Mutations in an antibody Fv against a Patescibacteria nucleotidyl transferase domain protein

The target is a polymerase nucleotidyl transferase domain-containing protein from the Patescibacteria group: MTKGQINEQMNYWKISGERNWKATERVPKKIEKKITDYIRILRADKLPIREVILFGSYAKGKQREYSDIDLCVISPKFKDPFDAMQYLWVKRADDNTPTIEPVGFSLKDFKEGSALIKEIKRTGVRIM

Our starting binder is an antibody Fv: VH: QVQLVQSGAEVKKPGASVKVSCKGSGYTFTDDYYHWVRQAPGQRLEWIGEIDAESGATRYNQKFKGRVTLTVDISASTAYMELSSLRSEDTAVYYCARKYYVNFYFEIWGQGTLVTVSS VL: DVVMTQSPLSLPVTPGEPASISCRSSQSLQKNKGVILLNWYLQKPGQSPQLLIYGLSRRASGVPDRFSGSGSGTDFTLKISRVEAEDVGVYYCMQSRQYPRTFGQGTKVEIK

Predicted structure:
Amino acid sequence: MTKGQINEQMNYWKISGERNWKATERVPKKIEKKITDYIRILRADKLPIREVILFGSYAKGKQREYSDIDLCVISPKFKDPFDAMQYLWVKRADDNTPTIEPVGFSLKDFKEGSALIKEIKRTGVRIM
Amino acid sequence: QVQLVQSGAEVKKPGASVKVSCKGSGYTFTDDYYHWVRQAPGQRLEWIGEIDAESGATRYNQKFKGRVTLTVDISASTAYMELSSLRSEDTAVYYCARKYYVNFYFEIWGQGTLVTVSS
Amino acid sequence: DVVMTQSPLSLPVTPGEPASISCRSSQSLQKNKGVILLNWYLQKPGQSPQLLIYGLSRRASGVPDRFSGSGSGTDFTLKISRVEAEDVGVYYCMQSRQYPRTFGQGTKVEIK
Repeated sequence: MTKGQINEQMNYWKISGERNWKATERVPKKIEKKITDYIRILRADKLPIREVILFGSYAKGKQREYSDIDLCVISPKFKDPFDAMQYLWVKRADDNTPTIEPVGFSLKDFKEGSALIKEIKRTGVRIM
Repeated sequence: QVQLVQSGAEVKKPGASVKVSCKGSGYTFTDDYYHWVRQAPGQRLEWIGEIDAESGATRYNQKFKGRVTLTVDISASTAYMELSSLRSEDTAVYYCARKYYVNFYFEIWGQGTLVTVSS
Repeated sequence: DVVMTQSPLSLPVTPGEPASISCRSSQSLQKNKGVILLNWYLQKPGQSPQLLIYGLSRRASGVPDRFSGSGSGTDFTLKISRVEAEDVGVYYCMQSRQYPRTFGQGTKVEIK
């Protein structure tokens, strides 16, 4: 990733608000660990991960006790969003509540956008 | 056009080995797993194993009990299946099939290679 | 191993009529709430298998919308809303939930 790409990502999150997943106290340690463990599973499967974005209720601080954890995973290995989502669901460790609800996009598709991607960019908090 | 082209038919005697090739074209060879599936006359399709074209990592159906070896030659964009200690029950059409790295289905199949094992 | 059982094994059809093929698995193919790892392949006469349906209900590229897949857990159905002459061949379900990957016996669809 070039310096230009890094700066573009930082500017993106600056525009989307002050949400910083490590700076907010709204994300319980148990949830943080669950996300981190999931990312480790993906890396052990050798998925190249460009970016992970928390969105939905946890990103907004509006979660309930059993709210799903909405994650967006960006990888150069993803082509079709349905196939990406299916892969990401298969890699979940368990179905224990709260569950990780992943979606996946290529870098190209994430830049081009869709209604869901616009919402992720508007409300999301970069994890990595 | 994405294609998988397999080597031609083989006639073998019991106890021999056979090596079937599967050459891919029209895509990045190392983005895929190559699966091997056979179909004996009048029988269902039977999965033999898979190989990761990038790493060479394999997984085999235990039914073949170490008689099968899967390899790749990245520079030739070719996957190979070798089956040893052939028996008459191994008479079948052998297919290679491509599975993209993150998918759980076979997108493209080779044309099949008939292997006949007879004395 | 997950045993895949298809019915019927032979399905004579009249063009223009619907057809339905059942597939059952000995174990659940659901990895989690949103993922069922069942695929359908069609092997036309003299050809290699080709992907028809994946992930339970998603049609592969170029597959006509008269084909649909559905089901849950261990019970799955492939439907053809209006059979055409080109639909003849052997239909196989396949599970990708566990190793080894396993196929059903096949359902031979032919014009009566």

Its heavy and light chain residues carry the prefixes H: and L:, target residues have no prefix, and numbering is sequential along each chain. Every structure and outcome here is a computed prediction, and nothing is measured.

Mutant 1. Carrying L:R58M, the modelled complex appears far less stable than the starting one. L:Arg58, in CDR-L2, forms a salt bridge with Asp80 and rests against Phe82. Methionine keeps a long, flexible side chain but has no charge, so the missing salt bridge is a likely cause. The mutant cannot be placed reliably on the target, however, so we have no new contacts to inspect. The starting sequence remains our working design.

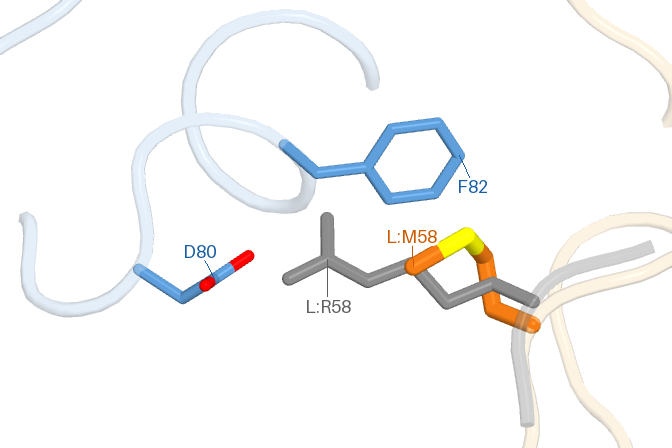
L:R58M is shown with Asp80 and Phe82, with the old side chain in gray, the new one in orange and the target residues in blue. Dashes in these pictures mark polar contacts in a single prediction; the text counts only contacts that most of the models share.

Mutant 2. The H:F104P variant is predicted to engage the target far less strongly than the working design does. H:Phe104, in CDR-H3, lies against Gln86, Tyr87 and Val90 on a target helix. Proline removes the aromatic ring and constrains the backbone, and either could be responsible, since the mutant's binding geometry is too uncertain to tell us. We keep phenylalanine.

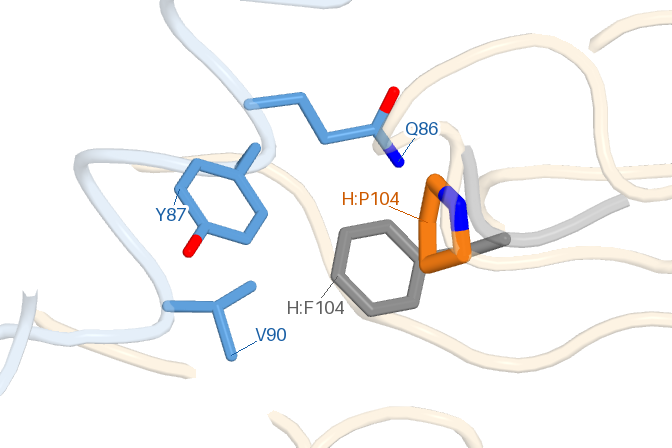
H:F104P is shown with the target's Gln86, Tyr87 and Val90.

Mutant 3. Against the working design, H:Y105L is predicted to leave the antibody a much poorer binder. H:Tyr105, next along CDR-H3, both leans on Asp83 and hydrogen bonds to it. No dependable model of the mutant complex emerges, but leucine has no hydroxyl to offer a carboxylate, and its branched shape is probably a poor substitute for the flat ring. Tyrosine stays.

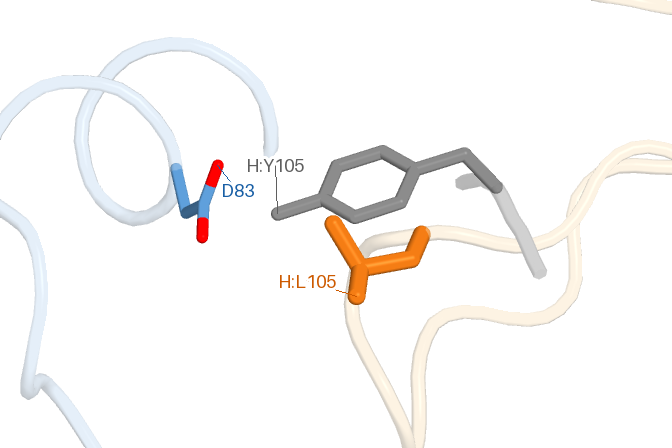
H:Y105L appears beside the target's Asp83.

Mutant 4. If you make L:V35T, predicted binding stays about where it is. L:Val35, in CDR-L1, sits against Gln86 and Trp89, whereas threonine only grazes those residues and Val90. Threonine has nearly the shape of valine, with a hydroxyl replacing a methyl, which may be why the looser contact costs so little. The working design is unchanged.

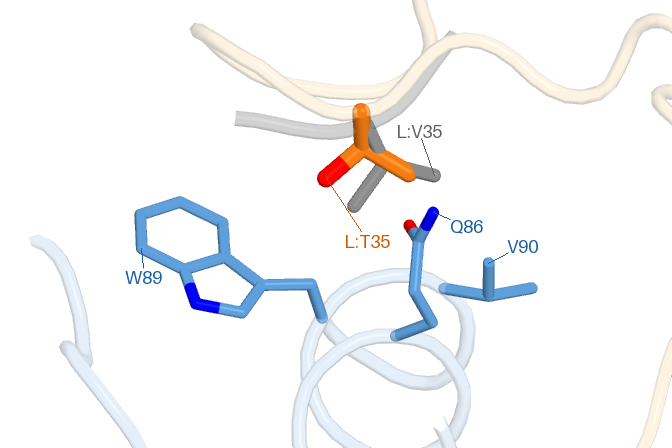
L:V35T is drawn with Gln86, Trp89 and Val90 of the target.

Mutant 5. With H:D31Y, the modelled complex appears about as stable as that of the working design. H:Asp31, in CDR-H1, forms a salt bridge with Lys77, and tyrosine instead lies against the same lysine. Lysine offers both a charged tip and a hydrocarbon stem, so one kind of contact plausibly compensates for the other. We stay with aspartate.

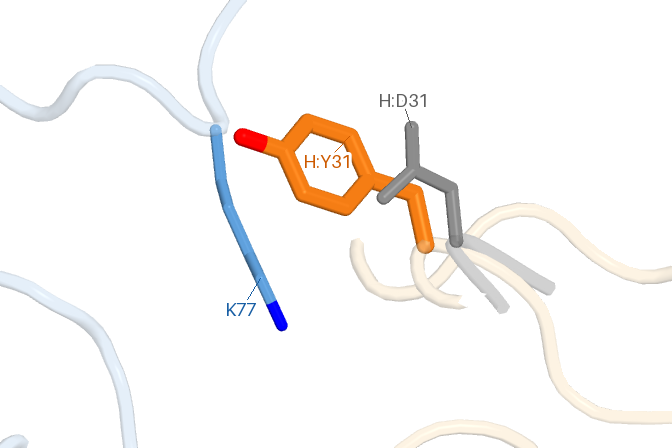
H:D31Y is shown next to the target's Lys77.

Mutant 6. The H:N103F variant is expected to engage the target about as strongly as the working design does. H:Asn103, in CDR-H3, touches Asp83, and so does phenylalanine. There seems to be room for a ring, but an acidic neighbour probably offers little reward for extra hydrophobic surface. The mutation is not carried forward.

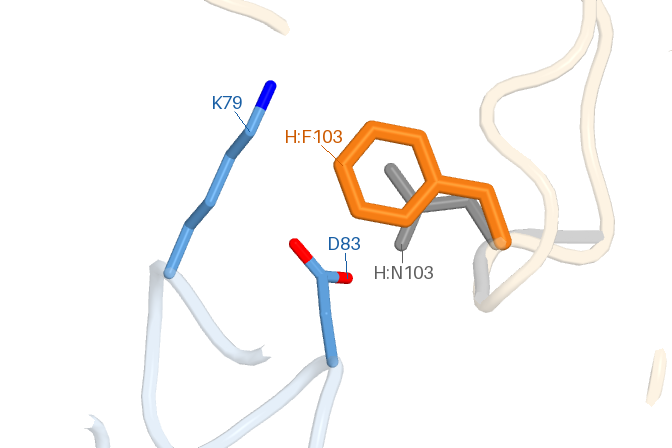
H:N103F appears with the target's Lys79 and Asp83.

Mutant 7. Compared with the working design, H:S55D is predicted to give a better binder. H:Ser55, in CDR-H2, has no consistent contact with the target, while aspartate forms a salt bridge with Lys46 in a target loop. The gain probably comes from giving an idle position a charge that complements its neighbour. H:S55D joins the working design.

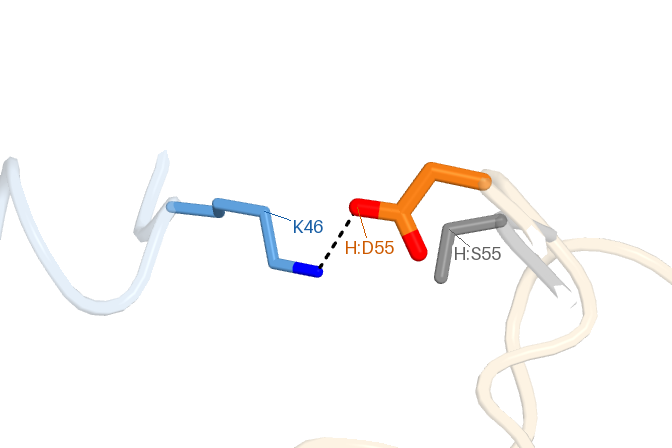
H:S55D is drawn beside Lys46 of the target.

Mutant 8. If you now make H:D52Q, computed binding hardly moves. In the working design, H:Asp52 in CDR-H2 also forms a salt bridge with Lys46. The longer, neutral glutamine makes no lasting contact with the target. Perhaps H:Asp55 satisfies the lysine well enough to make that loss tolerable. We retain H:Asp52.

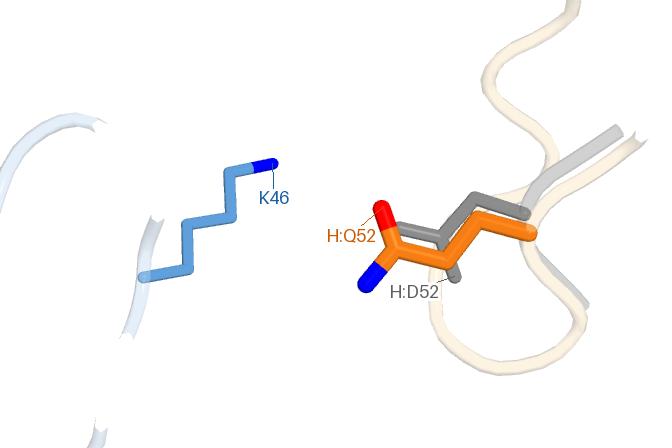
H:D52Q is shown with the target's Lys46.

Mutant 9. Carrying H:D52N, the predicted complex appears about as stable as the working design's. Asparagine preserves the size of aspartate without its charge, and it too loses contact with Lys46. Together, the two amides suggest that this contact depends on charge but adds little in this background. Again, aspartate stays.

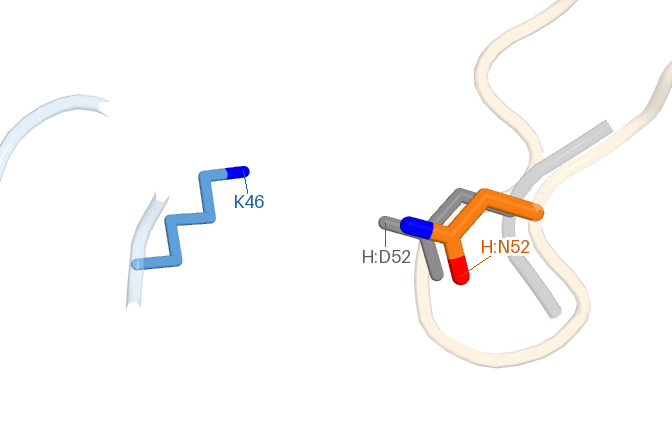
H:D52N appears alongside the target's Lys46.

Mutant 10. The L:K33R variant is modelled as engaging the target about as strongly as the working design does. L:Lys33, in CDR-L1, rests on Trp89 and forms a salt bridge with Glu101. Arginine keeps that bridge, adds another to Asp68, makes a backbone hydrogen bond with Asp95, and both touches and hydrogen bonds to Thr99. But it leaves Trp89 and comes close to the positive charge of Arg92. These gains and costs may cancel, so a busier interface need not be a better one. We keep lysine.

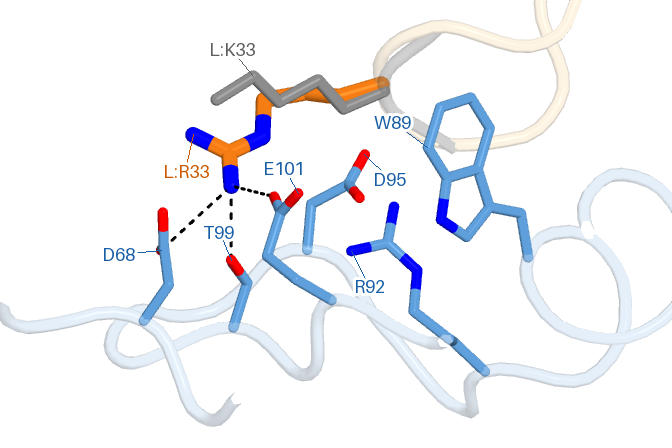
L:K33R is drawn among the target's Asp68, Trp89, Arg92, Asp95, Thr99 and Glu101.

Mutant 11. Against the working design, L:R58I is predicted to leave the antibody a poorer binder. Isoleucine still meets Phe82, but the salt bridge to Asp80 is gone, and elsewhere L:Val35 loses contact with Gln86. Since methionine also fares badly at this CDR-L2 position, we can infer that hydrophobic contact alone does not replace the charge pair. L:Arg58 remains.

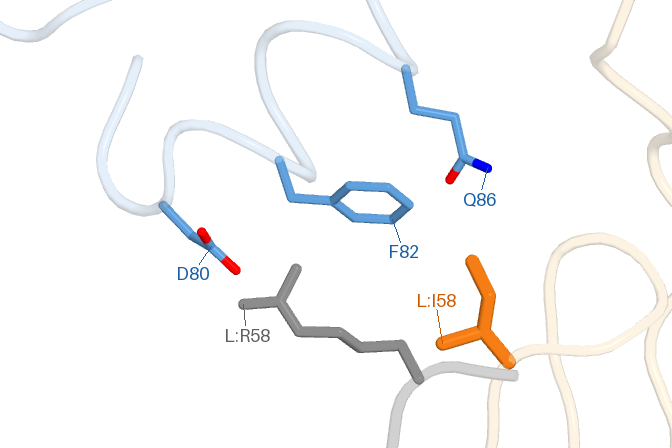
L:R58I is shown with Asp80, Phe82 and Gln86 of the target.

Mutant 12. If you make L:K31L, predicted binding goes up. L:Lys31, in CDR-L1, lies against Val90, and leucine keeps that partner. A nonpolar side chain probably suits valine better, because it can settle there without drawing a charge away from water. H:Tyr105 also regains its close fit against Asp83, which may contribute. L:K31L enters the working design alongside H:S55D.

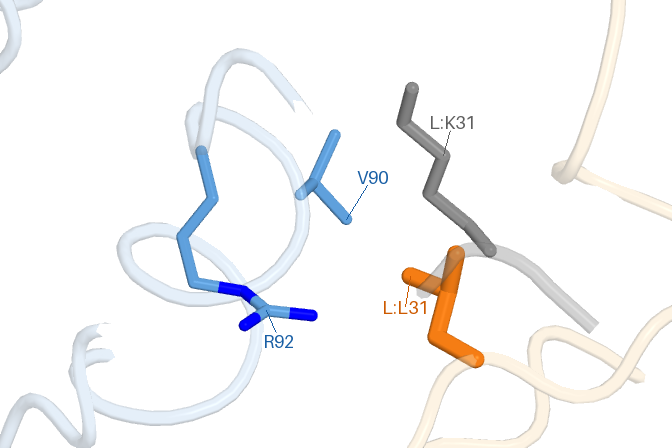
L:K31L appears with the target's Val90 and Arg92.

Mutant 13. With H:Y101P, the modelled complex appears more stable than that of the working design. At this stage H:Tyr101, in CDR-H3, hydrogen bonds to the backbone of Asp45 and Leu47 and lies against Leu47 and Lys77. Proline only brushes Lys77 and Tyr87, and the salt bridge from H:Asp31 to Lys77 disappears too. The contacts do not explain the improvement. Proline might hold the loop in a favorable shape, but that is conjecture. We carry H:Y101P forward.

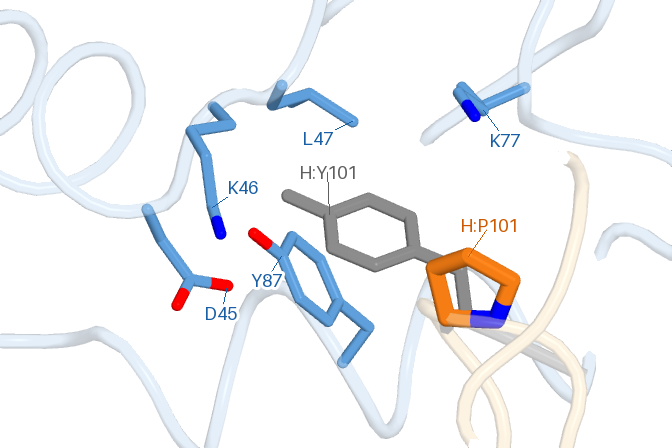
H:Y101P is drawn with the target's Asp45, Lys46, Leu47, Lys77 and Tyr87.

Mutant 14. The H:D32Y variant is predicted to engage the target more strongly than the working design does. H:Asp32, in CDR-H1, has no regular partner on the target, and tyrosine just reaches Lys79. The ring may cover a little of the lysine's stem, though so light a touch hardly accounts for the result. H:D32Y joins the working design.

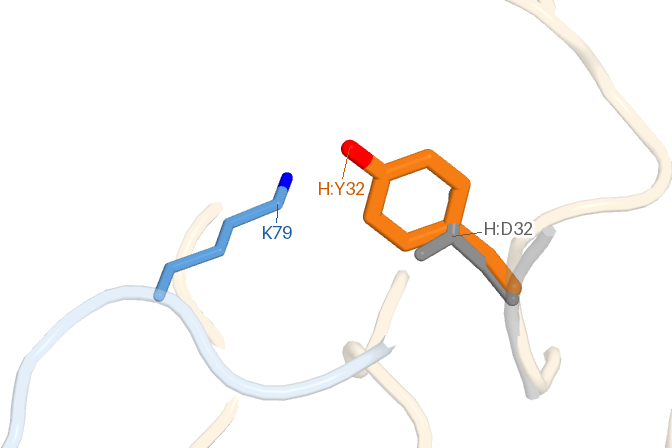
H:D32Y is shown near Lys79 of the target.

The best design in this series combines H:D32Y/S55D/Y101P with L:K31L. It is predicted to bind far better than the starting design, and its interface is modelled with confidence.

Here is its sequence: VH: QVQLVQSGAEVKKPGASVKVSCKGSGYTFTDYYYHWVRQAPGQRLEWIGEIDAEDGATRYNQKFKGRVTLTVDISASTAYMELSSLRSEDTAVYYCARKYPVNFYFEIWGQGTLVTVSS VL: DVVMTQSPLSLPVTPGEPASISCRSSQSLQLNKGVILLNWYLQKPGQSPQLLIYGLSRRASGVPDRFSGSGSGTDFTLKISRVEAEDVGVYYCMQSRQYPRTFGQGTKVEIK

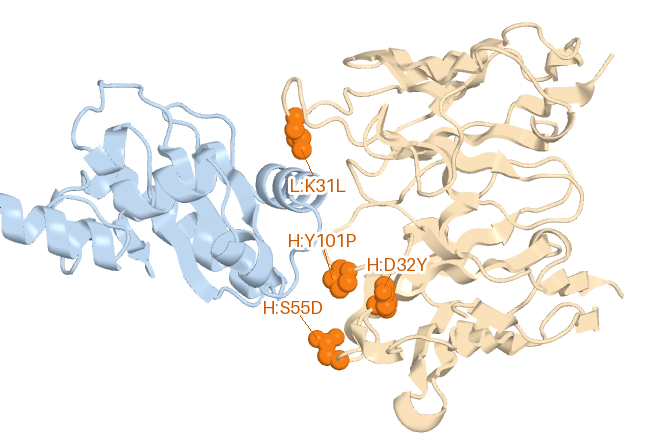
The whole final complex is shown with the target in pale blue, the binder in pale orange and the side chains that differ from the start as orange spheres.

So what does this target want from a binder? Along the helical surface from Phe82 to Val90, the predictions favor aromatic and nonpolar side chains. H:Phe104 covers Tyr87 and Val90, H:Tyr105 offers a ring and a hydrogen bond to Asp83, and L:Leu31 is preferred over lysine beside Trp89 and Val90. H:Val102, L:Leu37 and L:Tyr54 extend this packing, although no mutant tests them.

On the target's loops, the predictions favor complementary charges, particularly L:Arg58 against Asp80 and H:Asp55 against Lys46. H:Glu54, also untested, pairs with Lys77 in the final model. H:Pro101 and H:Tyr32 are favored as well, for reasons their sparse contacts leave open.

The changes to avoid, on these predictions, are swapping L:Arg58 for an uncharged hydrophobic residue, H:Phe104 for proline, or H:Tyr105 for leucine. H:Asp31, H:Asp52, H:Asn103, L:Lys33 and L:Val35 tolerate the replacements tried, but none brings a clear gain in predicted binding, even when it adds bulk or new contacts.